Designing a minibinder for very short patch repair endonuclease

The target is very short patch repair endonuclease from Cellvibrionales.

Target sequence: MTDIVDKSTRSQMMSRIRGRDTKIEVRVRKALWHKGFRYRIPSQRNYLGLPGIPDLVFPKHRAVILLNGCFFHGHDCHLFRLPGQNRETWSKKIRDNRERDVRFGRIRRQKGWKTLTIWECALRGKSKLPFDYVIRVTTDWLLLDTMDASIEGAQK

Starting binder sequence: MSEKKKEMLKELKEMLFFLIAYMNFHIGEIDNKEIKKEIKDLRKRAKKLKKRAQNGEVNKKIFEELEEVIDEFEEALDKADEEEEKEEEEEEED

Computed backbone of the complex, before any changes:
Amino acid sequence: MTDIVDKSTRSQMMSRIRGRDTKIEVRVRKALWHKGFRYRIPSQRNYLGLPGIPDLVFPKHRAVILLNGCFFHGHDCHLFRLPGQNRETWSKKIRDNRERDVRFGRIRRQKGWKTLTIWECALRGKSKLPFDYVIRVTTDWLLLDTMDASIEGAQK
Amino acid sequence: MSEKKKEMLKELKEMLFFLIAYMNFHIGEIDNKEIKKEIKDLRKRAKKLKKRAQNGEVNKKIFEELEEVIDEFEEALDKADEEEEKEEEEEEED
């Protein structure tokens, strides 16, 4: 039986709702590809034994890059606020997401993968950083760093 | 309703739940009245889709309408980012 809307499309829609802008994601991917960094975009869970479905996987560098929406992942920044209505339900959802993020990060480290998280606040809104700076930090990290890292928006 | 359709309906409801909350946040953060109004109008459309999903509607049409709302919402956010970049450039030159 054919899906009403295929799973890939629904997954992309959910990612966009979670704060991942299509144009920004493409811009990041194209900049990295242009600079010679080759990535895979998994469509299924457990790609190369990695938990969940990471956004960008760089097998040569044994690296994962996550493009995280600040609201959905409960990032402690200017962009994150719990909704006024249904606060208990939202608190549980955000807590569950944070716990999953920690667990997945631990699994990646145990398997020898490094992770860079680029937060929505670094790429959009009043706190966004210069795009070329974000790309430079990312490529330097891919080449030179062995530890997990994050890129956050400017403090305001 | 098939098990597959039940799961897709659950996904649709979750998408709409998150989308409306995310829109509400941006309505509060954006200063430009015209862009804010655009997002408020999109929120009305998302709430209508939410009501249809609560009544059990899960089909290609509602997903297409949701995607249109998401597309327009991202465009509105891009407009807000562009205005912020212009304001920053003017301040640096002054």
């Amino acid at each position: 039986m054919t899906d009403i809307v295929d799973k890939s499309t629904r997954s992309q829609m959910m990612s966009r709702i979670r704060g991942r802008d299509t144009k920004i994601e493409v811009r990041v991917r194209k900049a990295l590809w242009h600079k010679g960094f080759r990535y895979r975009i998994p469509s299924q869970r457990n790609y190369l034994g990695l938990p969940g479905i990471p956004d960008l996987v760089f097998p040569k560098h044994r690296a994962v890059i996550l493009l995280n929406g600040c609201f959905f992942h409960g990032h402690d920044c200017h962009l994150f606020r719990l909704p006024g209505q249904n606060r208990e339900t939202w608190s549980k959802k955000i807590r569950d997401n944070r716990e999953r993020d920690v667990r997945f990060g631990r699994i990646r480290r145990q398997k020898g993968w490094k992770t860079l998280t680029i937060w929505e606040c670094a790429l959009r809104g009043k706190s966004k950083l210069p795009f070329d700076y974000v790309i430079r930090v990312t490529t330097d990290w891919l080449l030179l760093d062995t530890m997990d890292a994050s890129i956050e928006g400017a403090q305001k | 309703m098939s098990e597959k359709k039940k799961e897709m309906l659950k996904e649709l409801k979750e998408m709409l739940f998150f989308l409306i909350a995310y829109m509400n946040f941006h309505i509060g953060e954006i200063d430009n009245k015209e862009i804010k109004k655009e997002i408020k109008d999109l929120r009305k459309r998302a709430k209508k889709l939410k009501k249809r999903a609560q009544n059990g509607e899960v089909n290609k049409k509602i997903f297409e309408e949701l995607e249109e709302v998401i597309d327009e919402f991202e465009e509105a956010l891009d407009k807000a980012d562009e205005e912020e970049e212009k304001e920053e450039e003017e301040e640096e030159e002054d």

All structures and binding effects here are computed, and would need experiments to confirm them.

The first candidate makes the change E11W in the binder's first helix, and predicted binding goes down. Glutamate forms a salt bridge with target R10, whereas tryptophan lies against target R10 and M14. Meanwhile binder E14 loses contact with target M14, and binder M15 and F63 lose target R10. The large ring probably sacrifices a charge pair only to displace its neighbours. The starting design remains the reference, the best design so far, on which each candidate is built and judged.

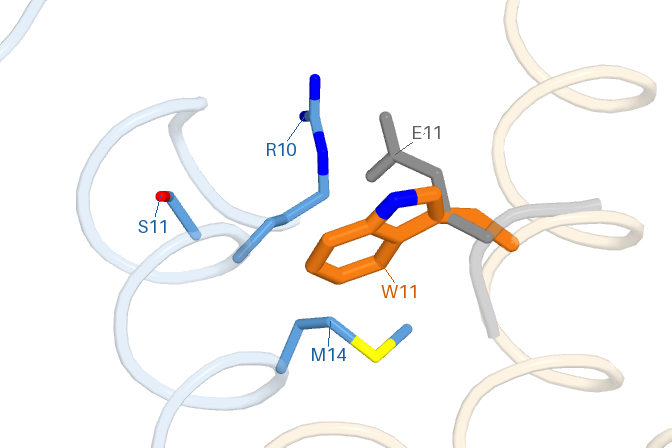
E11W beside target R10, S11 and M14, with the old side chain in gray, the new one in orange and target residues in blue. In every panel, a dashed line is a polar contact in that particular model; the text goes by what most predictions agree on, which may be fewer bonds.

If the binder undergoes E84R, in its third helix, the complex is predicted to form more readily. Both side chains rest against target loop residues G125 and K126, though arginine lacks glutamate's hydrogen bond to the K126 backbone. Binder K60 gains contact with target D3, while binder E85 keeps its salt bridge to target K128 but no longer lies closely against it. These contacts do not readily explain the gain. E84R is carried forward in the new reference.

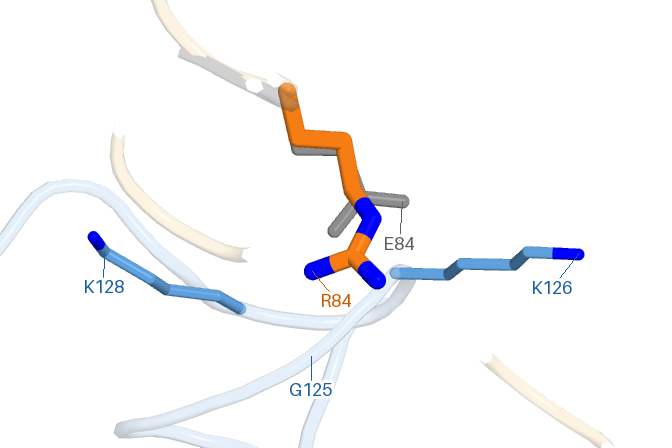
E84R beside target G125, K126 and K128.

With L66K, also in the third helix, the binder is expected to hold the target far less firmly. Leucine sits against target M13, a good match of nonpolar side chains. The lysine variant cannot be placed reliably on the target, so its contacts are unknown. A plausible cause is the cost of drawing a charge out of water into a greasy patch. L66 stays.

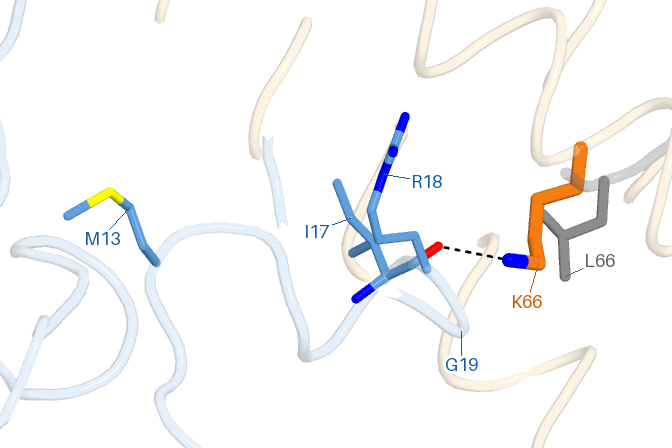
L66K with target M13, I17, R18 and G19.

Once Y22E is introduced into the first helix, the modelled interaction weakens sharply. Tyrosine lies against target I17, G19 and E120 and hydrogen bonds to E120. Glutamate makes none of these contacts and meets only target F71. Farther off, binder E67 loses target M13, and binder D81 loses its hydrogen bond to the backbone of target G125. Removing the ring while placing an acid near target E120 is probably doubly costly. The reference is unchanged.

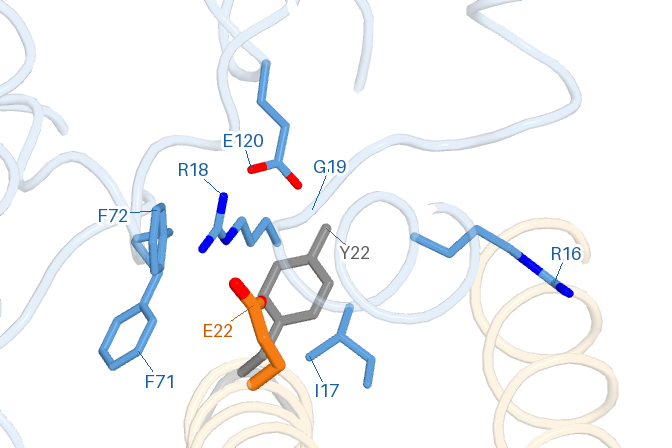
Y22E among target I17, G19, F71 and E120.

The Y22K variant is predicted to leave the binder less able to bind the target. Lysine only grazes target R16, I17, G19, F71 and E120, and binder K60 loses contact with target D3. A positive charge might in principle pair with target E120, but no salt bridge appears. Since both charges fare worse than tyrosine, this site seems to favor a broad ring with a hydrogen-bonding tip. Y22 is kept.

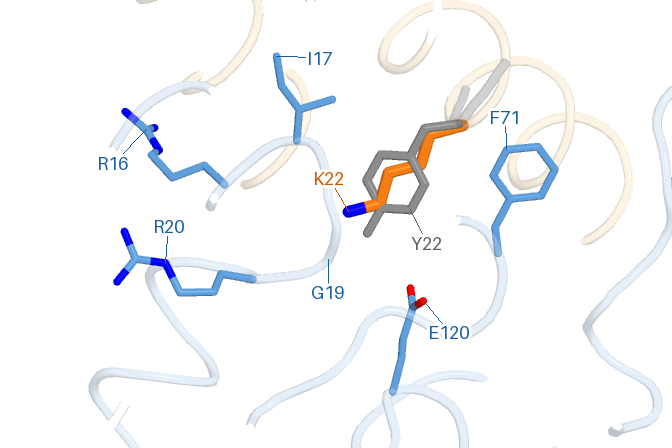
Y22K among target R16, I17, G19, F71 and E120.

With E85W, late in the third helix, predicted binding goes down. The salt bridge to target K128 disappears, and tryptophan instead meets target K23, I24 and R27. New salt bridges join binder E14 to target K93 and binder E82 to target K23, but binder F17, Y22 and E67 lose close contact with target K93, E120 and M13, respectively. Such scattered effects suggest that the binder shifts to accommodate the ring, at a net cost. The change is dropped.

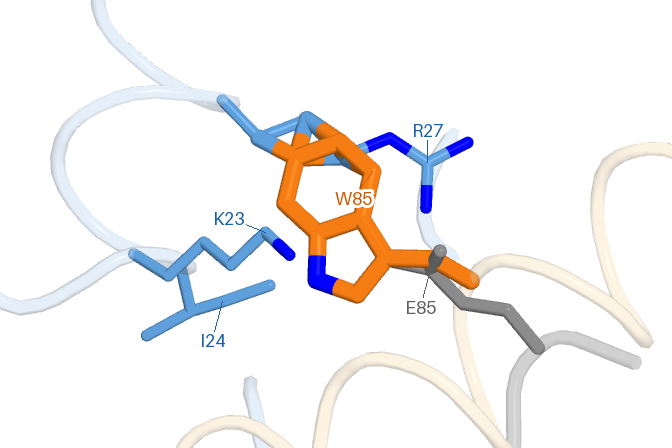
E85W near target K23, I24 and R27, with the old binder laid onto the new pose.

If the binder takes E14I in its first helix, the complex is expected to form less readily. Isoleucine touches target M14, just as glutamate does. Binder F17 loses contact with target K93, while binder E85 settles closer to target K128. The contacts at position 14 leave the decline unexplained, though they show that a greasier side chain need not help even beside a methionine. The reference retains E14.

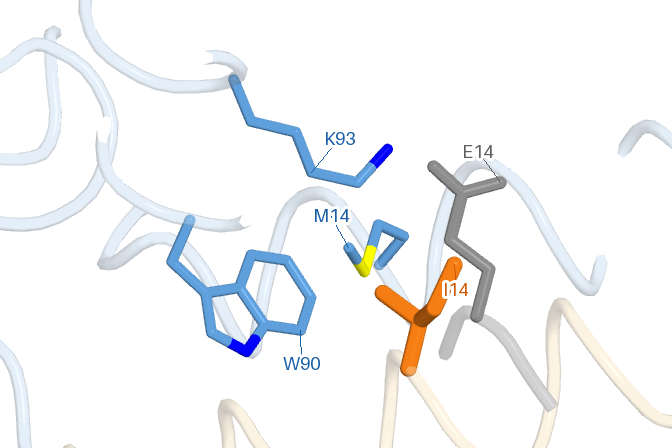
E14I with target M14, W90 and K93.

With F63I, in the third helix, the binder holds the target far less firmly in the prediction. Phenylalanine spans target V5, R10 and M13, while isoleucine keeps V5 and M13 but misses R10. Binder M15 also loses target R10, and binder E67 loses its salt bridge to target R16. Both side chains are hydrophobic, so the reach and flat face of the ring are the likely difference. F63 stays.

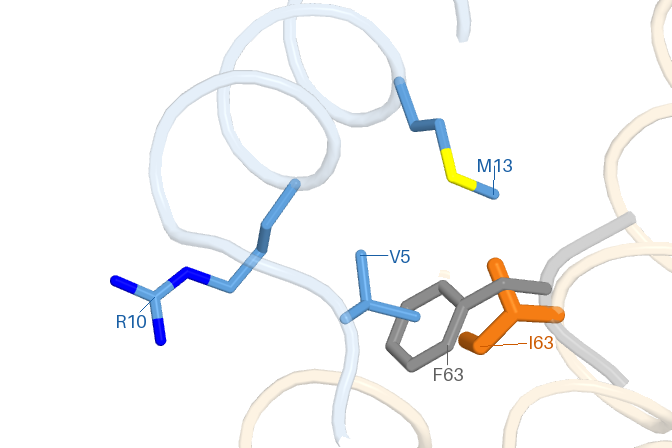
F63I beside target V5, R10 and M13.

Once F18E is introduced into the first helix, the predicted interaction strengthens. Phenylalanine rests against target F72, W90 and K93. Glutamate still touches both aromatic residues and adds salt bridges to target R18 and K93. Binder E14 now pairs with those same basic residues, and binder F17 gains target N86. This site apparently suits a side chain whose carbon stem can lie against rings while its acidic tip reaches positive charges. F18E joins E84R in the reference.

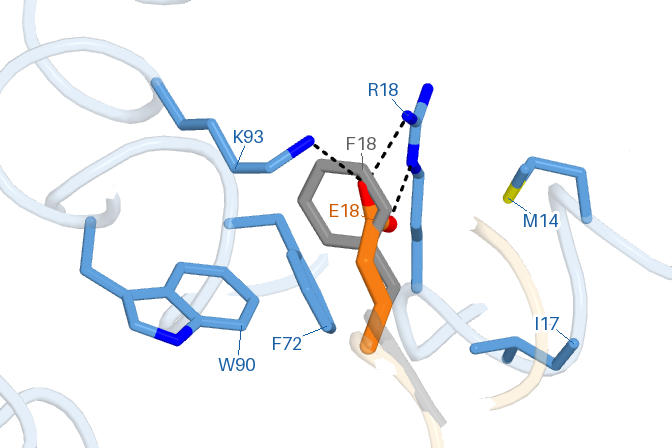
F18E among target R18, F72, W90 and K93.

The F17Y variant, one position away, is predicted to be less able to bind the target. Phenylalanine contacts target N86, T89, W90 and K93. Tyrosine gains a hydrogen bond to target W90 and stays against it, but loses the others, while binder F25 picks up target F71. The added hydroxyl may pull the ring out of a snug position, which a hydrogen bond does not repay. The reference keeps F17.

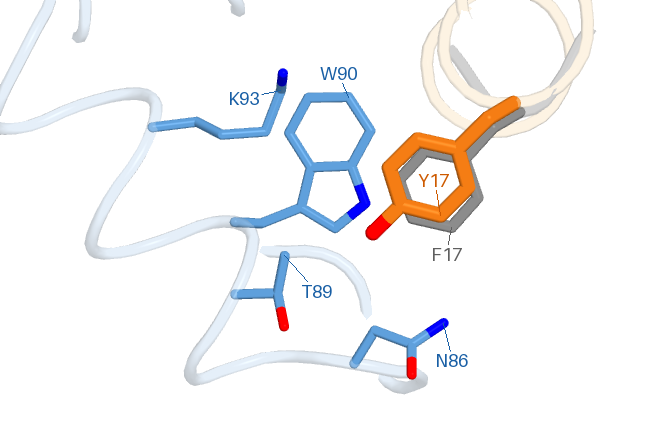
F17Y beside target N86, T89, W90 and K93.

With M8E, early in the first helix, computed binding goes up. Methionine simply leans on target I4 and R10. Glutamate keeps those contacts, forms a salt bridge with target R10 and hydrogen bonds to the backbone of target I4 and V5. Binder V58 also gains target I4, and binder F25 gains target F71. Anchoring the target's N-terminal stretch seems to outweigh the new contact with the like-charged target D3. M8E is carried forward with F18E and E84R.

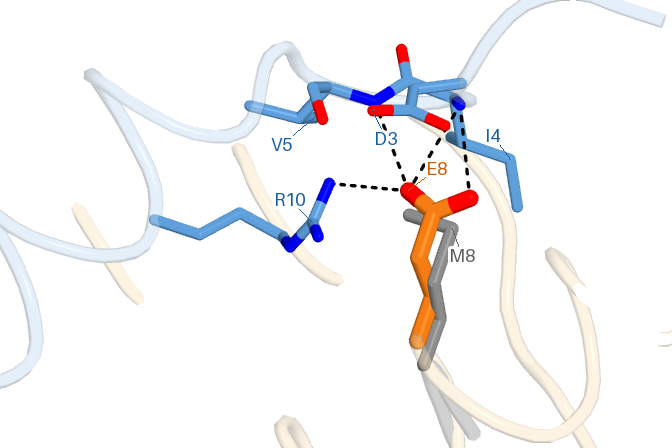
M8E beside target D3, I4, V5 and R10.

If that position then undergoes E8Y, the complex is predicted to form far less readily. Tyrosine touches target I4 and R10 and hydrogen bonds to target D3, but the backbone hydrogen bonds and the salt bridge are gone. Binder K5 and V58 both lose target I4, and a new salt bridge from binder E29 to target R81 does not compensate. The bulky, neutral ring probably cannot secure this stretch as a carboxylate does. E8 stays.

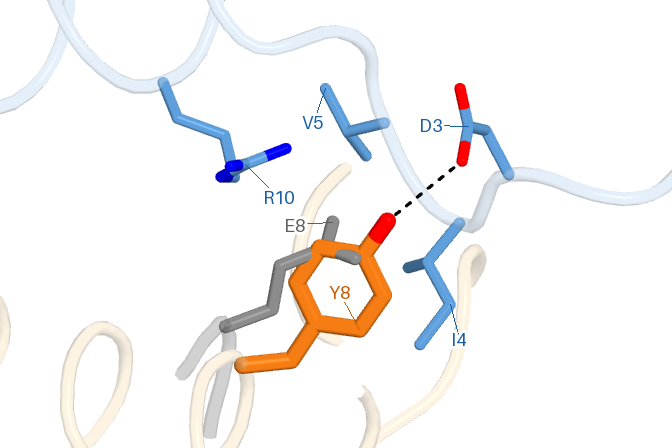
E8Y beside target D3, I4, V5 and R10.

With E29L, at the end of the first helix, the binder is expected to hold the target less firmly. Either side chain lies against target L79, and no other contact changes, so the contacts offer no clear cause. Leucine may be poorly suited to a partly exposed edge, although that is conjecture. The reference is unchanged.

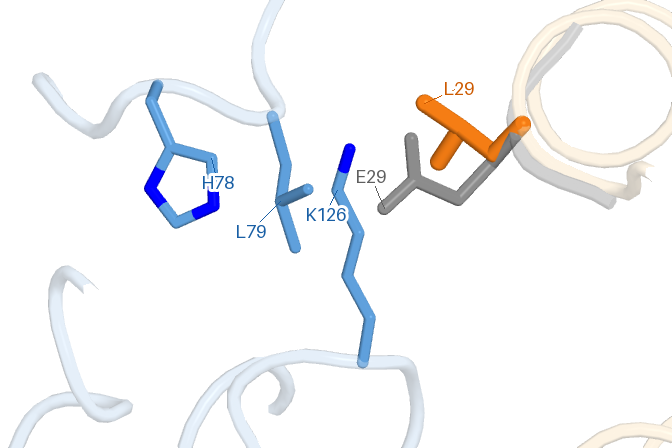
E29L with target H78, L79 and K126.

Once E8K is introduced, the modelled interaction weakens. Lysine forms a salt bridge with target D3, but sits against the like-charged target R10 and lacks glutamate's backbone hydrogen bonds. Binder K4 loses its own bridge to target D3, so the new pair merely replaces an old one. Binder Y22 and H26 also loosen from target E120, though binder E29 gains a bridge to target R81. As with methionine and tyrosine, the likely shortcoming is the absence of an acid that engages both the target's backbone and its R10. E8 is kept.

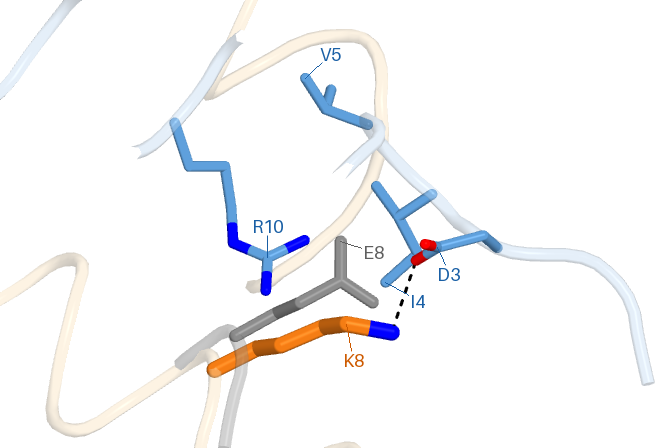
E8K beside target D3, I4, V5 and R10.

The A21W variant, in the first helix, is predicted to leave the binder far less able to bind. Alanine nestles against target F71 and W90. Tryptophan touches both and adds target P83, while binder Y22 loses target F71. There is probably little room here, so a large ring may keep the helix from seating properly despite reaching more of the target. A21 stays.

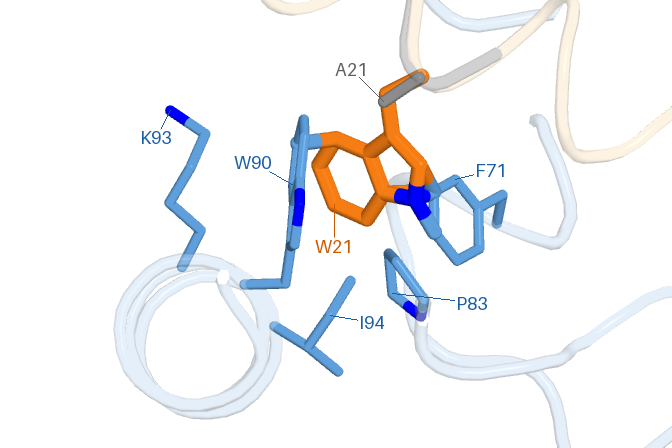
A21W among target F71, P83 and W90.

With E29S, predicted binding stays about where it is. Serine only brushes target L79, against which glutamate rests, suggesting that this contact contributes little. It also suggests that the decline with leucine arises from leucine's own shape or greasiness, since both changes remove the charge. With no clear gain, the reference keeps E29.

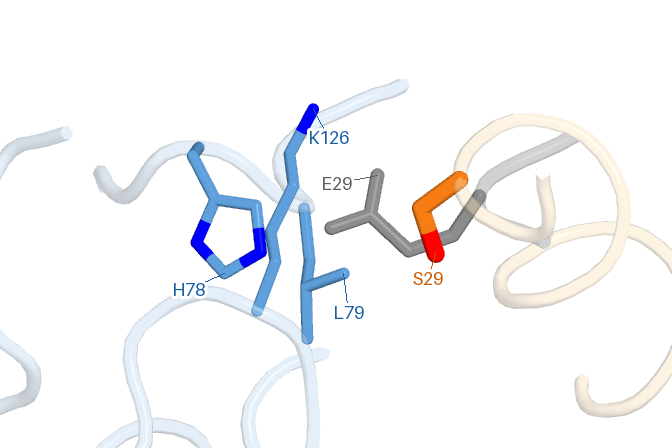
E29S with target H78, L79 and K126.

The best design overall carries M8E, F18E and E84R. It is predicted to bind far better than the starting design, and its interface is modelled with confidence.

Final binder sequence: MSEKKKEELKELKEMLFELIAYMNFHIGEIDNKEIKKEIKDLRKRAKKLKKRAQNGEVNKKIFEELEEVIDEFEEALDKADEEREKEEEEEEED

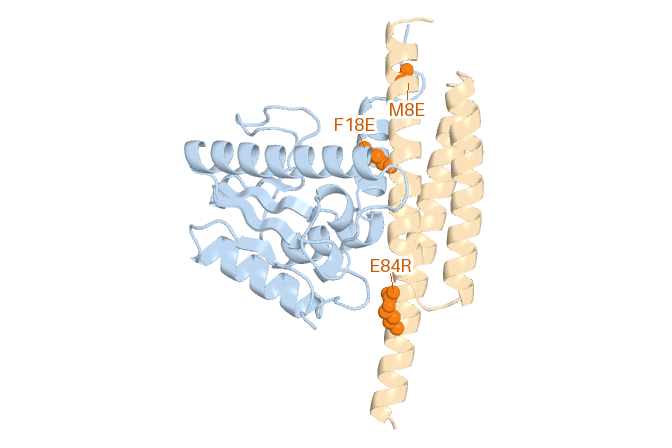
The whole final complex, with the target in pale blue, the binder in pale orange and the side chains changed by M8E, F18E and E84R as orange spheres.

Against this target, the predictions favor acids placed where they can reach basic side chains. On the binder's first helix, E8 engages target R10 and the nearby backbone, while E11 pairs with target K7 and R10. Binder E14 and E18 share target R18 and K93. The third helix presents further acids to target R16, K23, R124 and K128, although of these only binder E85 is tested. Position 84 is an exception, favoring arginine over glutamate for reasons that remain unclear.

Among these charges, the predictions favor closely fitted uncharged side chains: binder F17 and a small A21 against target W90, binder Y22 between target I17 and E120, binder F63 against target V5 and R10, and binder L66 against target M13. Binder position 29 tolerates serine as well as glutamate, but disfavors leucine. The changes to avoid are a charge at 22, lysine at 66, isoleucine at 63, bulk at 21, a hydroxyl on the ring at 17, and trading the glutamates at 8, 11, 14 or 85 for large or greasy side chains, or reversing the charge at 8.